Designing a nanobody against an RNA pyrophosphohydrolase

The target is an RNA pyrophosphohydrolase from the Parcubacteria group, or possibly one domain of it.

Target sequence: MSIKPLPQVPNCFYRVSIKGLILNERRNKFLISKDEAGFWDLPGGGLEWGETPQDDLAREVEEEMNLTITKTASRPCYFLTGKQTVNPNIHIVNIIFECQVDNFDFTPSPECLEIKFVDSKDIIELEVSDGVIKLMQIFDPQNHTVQI

The site centres on helical residues between Ser120 and Ile138 and an intervening loop from Leu126 to Ser129. Strand residues Asp35, Phe39 and Lys83 lie alongside.

The binder is a 126-residue nanobody, numbered sequentially along its chain.

Starting sequence: QVQLVESGGGLVQAGGSLRLSCAASGNIGSIALAGWYRQTPGSQRELVATILPNANNPAGNTNYVDSVKGRFTISGDNAKNTVYLQMSSLKPEDTAVYYCNLVTFGLDTGYADRYWGQGTQVTVSS

Backbone model:
């Protein structure tokens, strides 16, 4: 008689990405940015060791847009899973924080050539990441009527 | 190989109704967003209606061009990968070729995939 080992479970790991929910003045649309390849995504990026989510988001927005975050919510407002746009063999968790920038006069970079505030009718004509669509599916302006 | 099959077009008198359907043949990712466009000869395609499935709103998040609000209704059936456009109170100016556009979550990338139908003619006589 033999003792069978426990079944191997699949390895499952997710990389953490911090994304900013930056709302327009009416708070009914959120900001996305177009990279040099023509694809639109949320501002932000991968969480690095030693960073808080707020530090990561501030660094990413400054690197991508040369903009300064003036406020970031203390708690995330949305949690989404998906595939990393630059390496789709890597699965990610997008943790989304509402944040504000000092202005929208950004400096273009390869990761941000154009910005746009969007709702669901706007995104159908854009080449967007899965993350943008997934956020739009759960984004409700009525949950964001109070300033952070 | 994915093909979109549009149906339900045809000739109808002003004031009448039609229901357009758009279904994917073949294996696509889940529908993330869908829309209907229309085009008359010599003009660019006009976005008519969009639908974004929403877990908290069974009807989904919908948007319409002003000229069709209150007369057209977009809806979807995610189990069938099918999108519909119910058109009521049709006017001669609604005459056009109607195209559906399906946006699915990406199969091979973290970016969405996009598919277009071949179009179905809607003709509204006065």
């Amino acid at each position: 008689m033999s003792i069978k080992p426990l079944p191997q479970v699949p390895n499952c790991f997710y990389r953490v990405s911090i994304k900013g929910l930056i709302l327009n003045e009416r708070r009914n649309k959120f900001l996305i940015s177009k990279d040099e390849a023509g694809f639109w995504d949320l501002p932000g990026g991968g969480l690095e060791w030693g960073e808080t989510p707020q530090d990561d988001l501030a660094r990413e927005v400054e690197e991508e847009m040369n903009l300064t975050i003036t406020k970031t919510a203390s708690r995330p407002c949305y949690f989404l899973t998906g595939k990393q746009t630059v390496n789709p063999n890597i699965h990610i968790v997008n943790i989304i924080f509402e944040c504000q920038v000092d202005n929208f006069d950004f400096t273009p970079s390869p990761e941000c050539l154009e910005i746009k505030f969007v709702d669901s009718k706007d995104i159908i004509e854009l080449e967007v990441s899965d993350g943008v669509i997934k956020l739009m599916q759960i984004f409700d302006p009525q949950n964001h009527t109070v300033q952070i | 190989q994915v093909q979109l099959v549009e149906s339900g077009g045809g000739l109808v008198q002003a004031g009448g109704s039609l229901r357009l359907s758009c279904a994917a043949s073949g294996n696509i990712g889940s529908i993330a967003l869908a829309g209907w466009y229309r085009q008359t000869p010599g003009s660019q395609r006009e976005l008519v209606a969009t639908i974004l499935p929403n877990a908290n709103n069974p009807a989904g998040n919908t948007n319409y061009v002003d000229s069709v609000k209150g007369r057209f209704t977009i809806s979807g059936d995610n189990a069938k990968n099918t999108v519909y456009l119910q058109m009521s109170s049709l006017k001669p100016e609604d005459t056009a070729v109607y195209y559906c556009n399906l946006v699915t979550f990406g199969l091979d990338t973290g970016y969405a995939d996009r598919y277009w139908g071949q179009g179905t003619q809607v003709t509204v006589s006065s």

All structures here are predicted, and each effect comes from comparing computed interfaces, with nothing measured. Every step mutates the best design so far, called the parent.

Q: What does L52T/T109S do, with one mutation in CDR2 and one in CDR3?

A: The modelled interaction gets weaker. Binder Leu52 rests against target Ser120, Met136 and Gln137, whereas the shorter, more polar threonine reaches only Gln137. Ser109 keeps the backbone hydrogen bond to target Lys83, but binder Ala112 loses its bond to Asp130. Lost packing at 52 is a plausible cause, though this pair alone cannot show it. The parent stays.

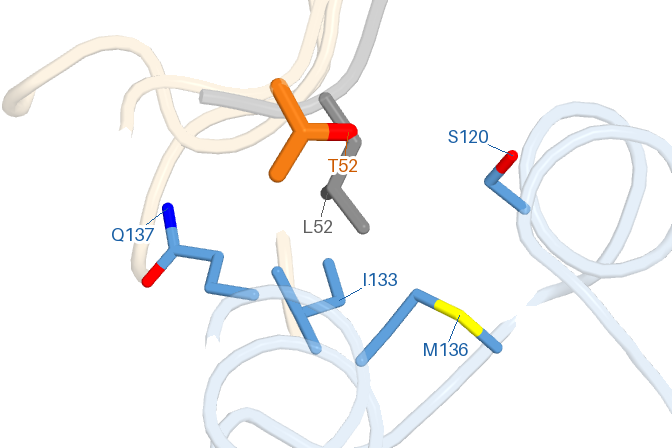
L52T near target Ser120, Met136 and Gln137, with the old side chain gray, the new one orange and target residues blue. These views use one predicted model apiece and draw its polar contacts as dashes; the description keeps to bonds found in a majority of the models.

Q: How does A55V in CDR2 fare?

A: Predicted affinity is about the same. Binder Ala55 only grazes target Gln137, while valine packs against Ile138. The added hydrophobic contact brings no clear benefit, and alanine stays.

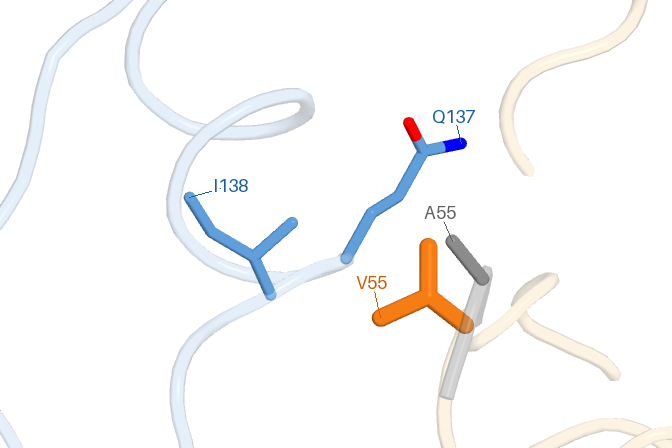
A55V beside target Gln137 and Ile138.

Q: What about L33R/F105L, in CDR1 and CDR3?

A: The modelled interaction gets far weaker, and the binder can no longer be placed reliably. In the parent, Leu33 sits on target Ile123 and Ile124, and Phe105 lies against Asp130, Ile133 and Lys134. Burying a charge against isoleucines is usually costly, which makes arginine a suspect, but the phenyl ring disappears at the same time. Neither mutation is kept.

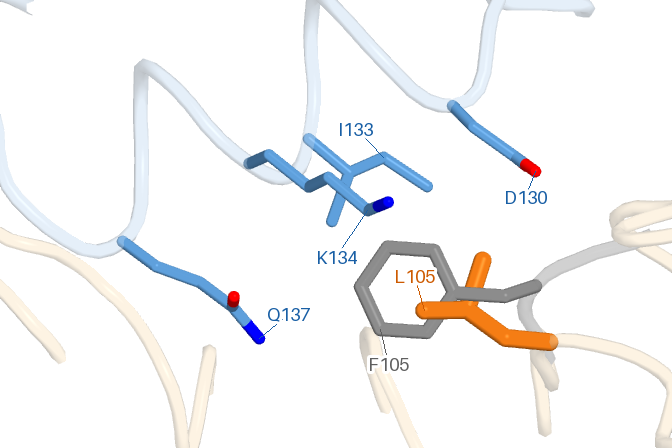
F105L laid onto the parent's pose, with target Asp130, Ile133 and Lys134.

Q: And L33F on its own?

A: Predicted affinity is lower. The ring keeps target Ile124 but trades Ile123 for Ile133. Binder Ala55 gains a backbone bond to Gln137, while in CDR3 Gly106 loses its bonds to Lys83 and Asp130, and Tyr111 leaves Val128. The bulkier side chain may shift how the binder sits, so being hydrophobic seems insufficient here. Leu33 remains.

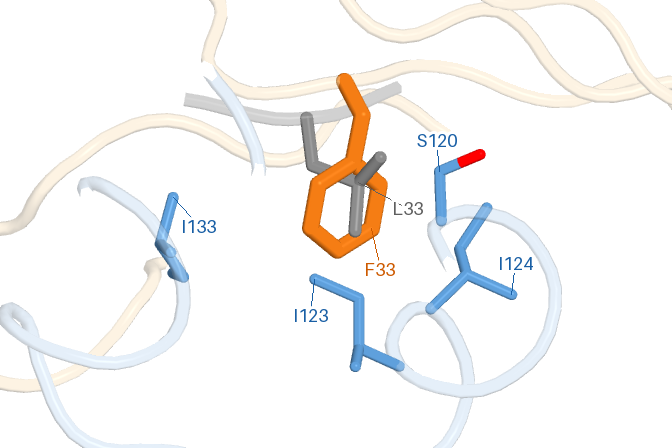
L33F among target Ile123, Ile124 and Ile133.

Q: What follows from Y111F in CDR3?

A: The modelled interaction hardly changes. Phenylalanine covers target Phe39, Thr85, Val128 and Ser129 just as tyrosine does, suggesting that the hydroxyl adds little in this parent. Tyrosine is retained.

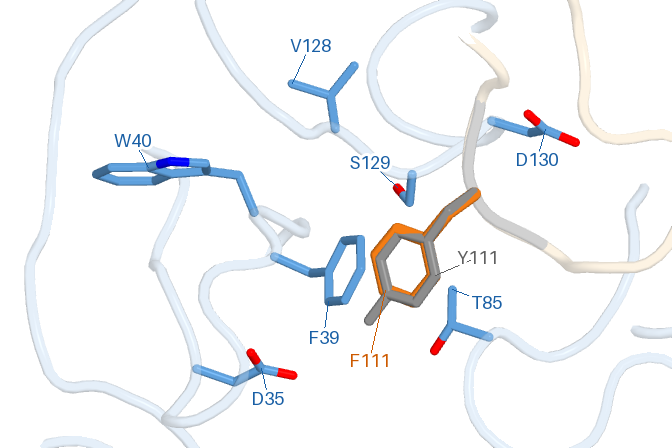
Y111F with target Phe39, Thr85, Val128 and Ser129.

Q: What does T109S do by itself?

A: Predicted affinity is higher, and this becomes the parent. Serine lacks threonine's methyl group but makes the same backbone bond to target Lys83, and binder Tyr111 actually loses its packing on Val128. The contacts do not explain the gain. The result does point to L52T as the likely liability in the first step.

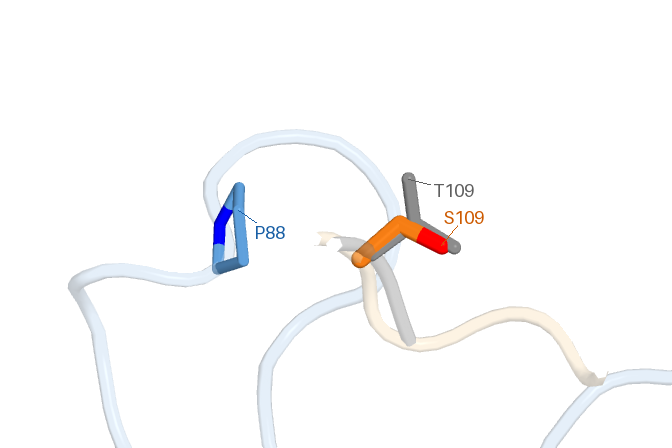
T109S near target Pro88.

Q: How does the design respond to G106R in CDR3?

A: The modelled interaction gets weaker. Binder Gly106 bonds through its backbone to target Lys83 and Asp130, and arginine keeps only the Lys83 bond. Binder Ser109 also lets go of Lys83, and Ala112 of Val128 and Asp130, despite new contacts elsewhere with Glu125 and Gln137. Glycine probably permits a close fit or a backbone shape that arginine cannot match. The mutation is dropped.

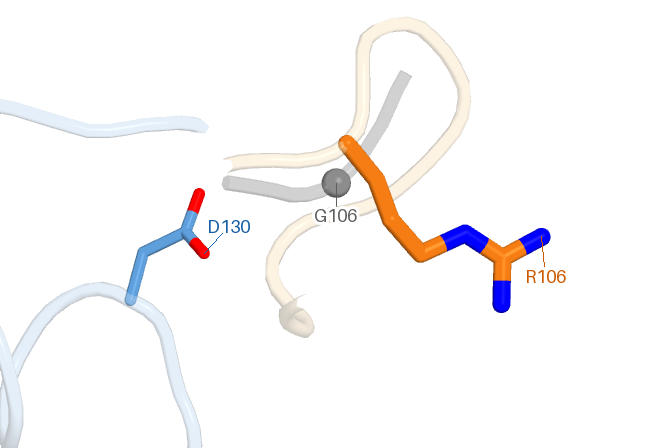
G106R beside target Asp130.

Q: What happens with Y111L?

A: Predicted affinity comes out lower. In this parent, Tyr111 hydrogen-bonds to target Asp35 and packs on Phe39, Thr85 and Ser129. Leucine keeps the packing partners but cannot make the bond, and binder Gly106 and Ser109 lose their hold on Lys83. Since phenylalanine was tolerated earlier, the flat ring may matter more than the hydroxyl. Tyr111 stays.

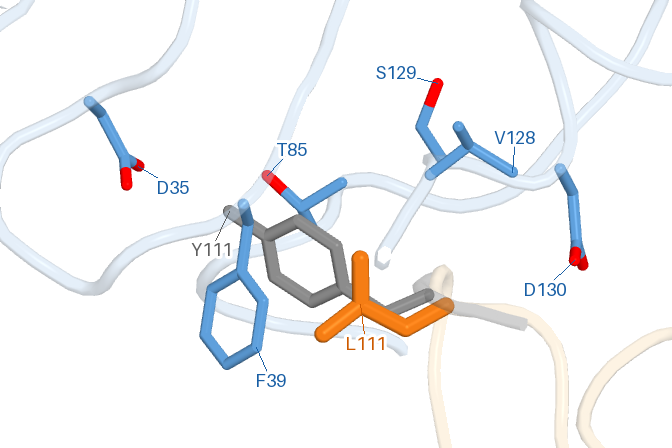
Y111L with target Asp35, Phe39, Thr85 and Ser129.

Q: Where does L33G/F105Y lead?

A: It leads to a weaker modelled interaction. Gly33 gives up target Ile123 and merely brushes Ile124. Tyr105 keeps phenylalanine's contacts and adds a hydrogen bond to Gln137, which also gains bonds from the backbones of binder Ala32 and Ala55. The missing leucine may outweigh these additions, although the mutations are not separated. The parent is unchanged.

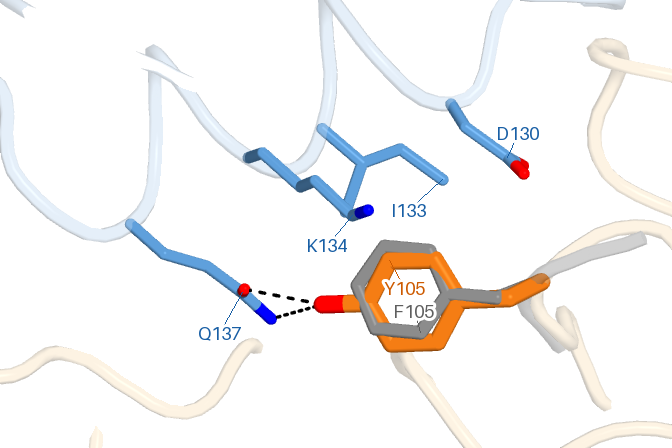
F105Y with target Asp130, Ile133, Lys134 and Gln137.

Q: What is the effect of L52H/S109M?

A: Predicted affinity is far lower, and no dependable binding pose emerges. A polar ring replaces the leucine that lay on target Ser120, Met136 and Gln137, and a long side chain replaces the small serine in CDR3. Either could disturb the fit, and without a pose the contacts cannot say which. Both are discarded.

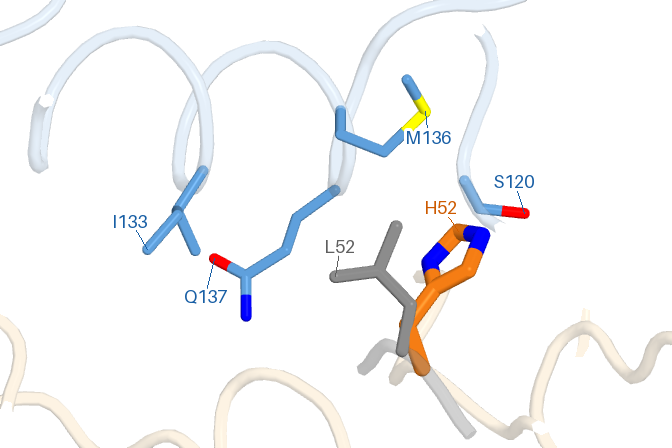
L52H with target Ser120, Met136 and Gln137.

Q: How about V103L/D108Y, both in CDR3?

A: The modelled interaction gets stronger, and both mutations carry forward. Binder Val103 only skims target Ile133, while the longer leucine also makes light contact with Ile123, Ile124, Leu126 and Val128. Asp108 is marginally in touch with Lys83 and Pro88, and tyrosine with Pro88 alone. Leucine may fill a hydrophobic hollow better, but these faint contacts cannot assign the credit.

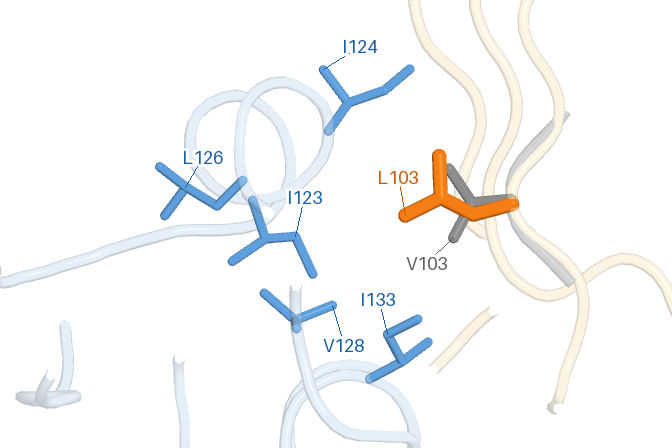
V103L facing target Ile123, Ile124, Leu126, Val128 and Ile133.

Q: What comes of P53L/N56I in CDR2?

A: Predicted affinity is higher, making this the new parent. Leu53 preserves proline's backbone bond to target Gln137. Asn56 had no consistent partner, but Ile56 packs on Ile138 and bonds backbone to backbone with Gln137. Binder Asn57 also gains a hydrogen bond to Asp140. The loop appears to settle along the helix, though that could come from the isoleucine, from removing proline's constraint, or from both.

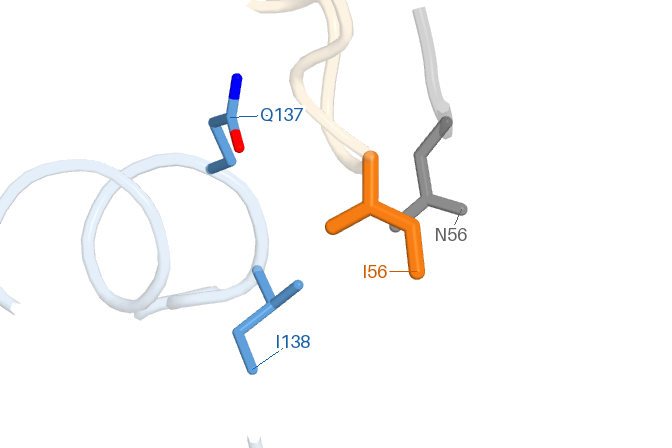
N56I beside target Gln137 and Ile138.

Q: What does F105L do alone?

A: Predicted affinity is essentially unchanged, so the parent stays. Leucine meets target Asp130, Ile133 and Lys134 as phenylalanine does, and binder Leu33 picks up Ser120. An aromatic ring seems unnecessary here. This strengthens the case against L33R in the third step, although the parent has changed since.

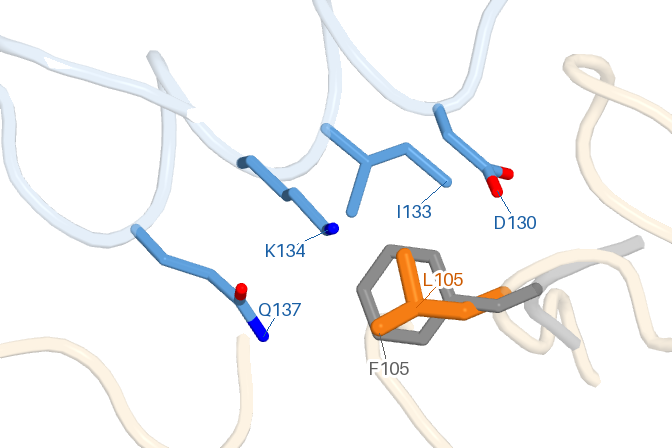
F105L with target Asp130, Ile133 and Lys134.

Q: How does L53T/R114K turn out, spanning CDR2 and CDR3?

A: The modelled interaction gets weaker. Thr53 retains the backbone bond to target Gln137. Binder Arg114 forms a salt bridge with Glu127 and hydrogen-bonds to the backbones of Ile124 and Leu126. Lysine keeps the salt bridge and Leu126 but switches from Ile124 to Glu125. Arginine's broad, flat tip may span these groups better, though threonine could share the blame. Neither is adopted.

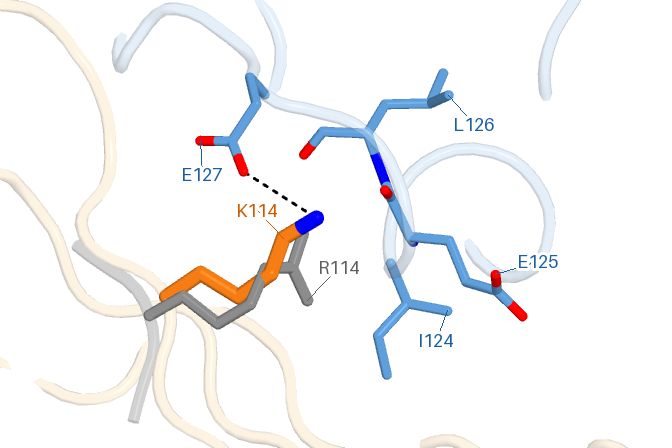
R114K with target Ile124, Glu125, Leu126 and Glu127.

Q: And L103F/R114K, both in CDR3?

A: Here predicted affinity is lower. Leu103 packs on target Ile133 in the parent, and phenylalanine adds Ile124. Lys114 keeps the Glu127 salt bridge but loses arginine's bonds to the target backbone. Both variants containing lysine fall behind, which suggests that charge alone is not enough, but R114K is never tested singly and the larger ring may also contribute. The parent stands.

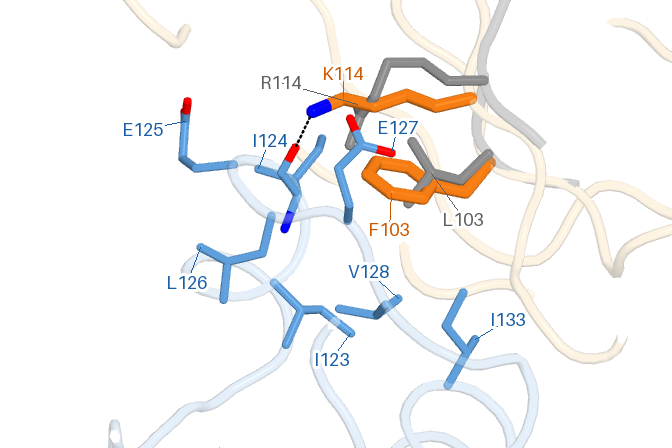
L103F/R114K with target Ile124, Leu126, Glu127 and Ile133.

The best design overall therefore carries P53L/N56I/V103L/D108Y/T109S. Its interface is modelled with confidence, and its predicted affinity is far higher than that of the starting nanobody.

Final sequence: QVQLVESGGGLVQAGGSLRLSCAASGNIGSIALAGWYRQTPGSQRELVATILLNAINPAGNTNYVDSVKGRFTISGDNAKNTVYLQMSSLKPEDTAVYYCNLLTFGLYSGYADRYWGQGTQVTVSS

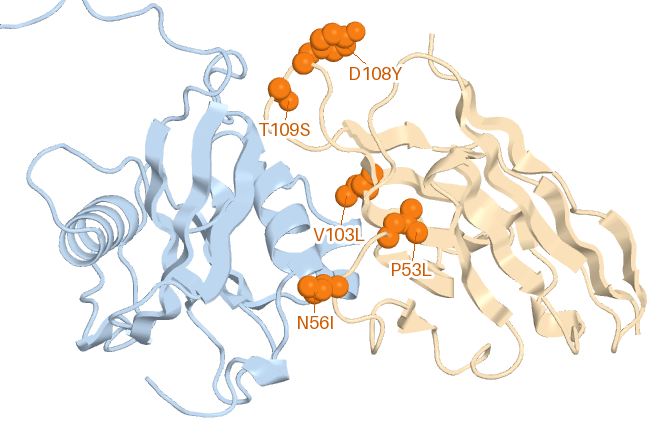
The final complex, with the target pale blue, the binder pale orange and side chains that differ from the start as orange spheres.

What this target wants, according to the predictions, is well-fitted hydrophobic side chains along its helical surface. They favor leucine at binder position 33 against target Ile123 and Ile124, and at 52 against Ser120, Met136 and Gln137. Phenylalanine or leucine serves at 105, over Ile133. Leu103 with Tyr108, and Leu53 with Ile56, are favored as pairs, the latter extending the interface to target Ile138 and Asp140.

In CDR3, the predictions also favor Gly106 for backbone bonds to target Lys83 and Asp130, a small serine at 109, an aromatic ring at 111 against Phe39, and probably arginine at 114 for Glu127 and the nearby backbone. They argue against resizing or charging position 33, putting polar residues at 52, and adding bulk at 106. Extra contacts alone are a poor guide, since several variants gain them with no rise in predicted affinity.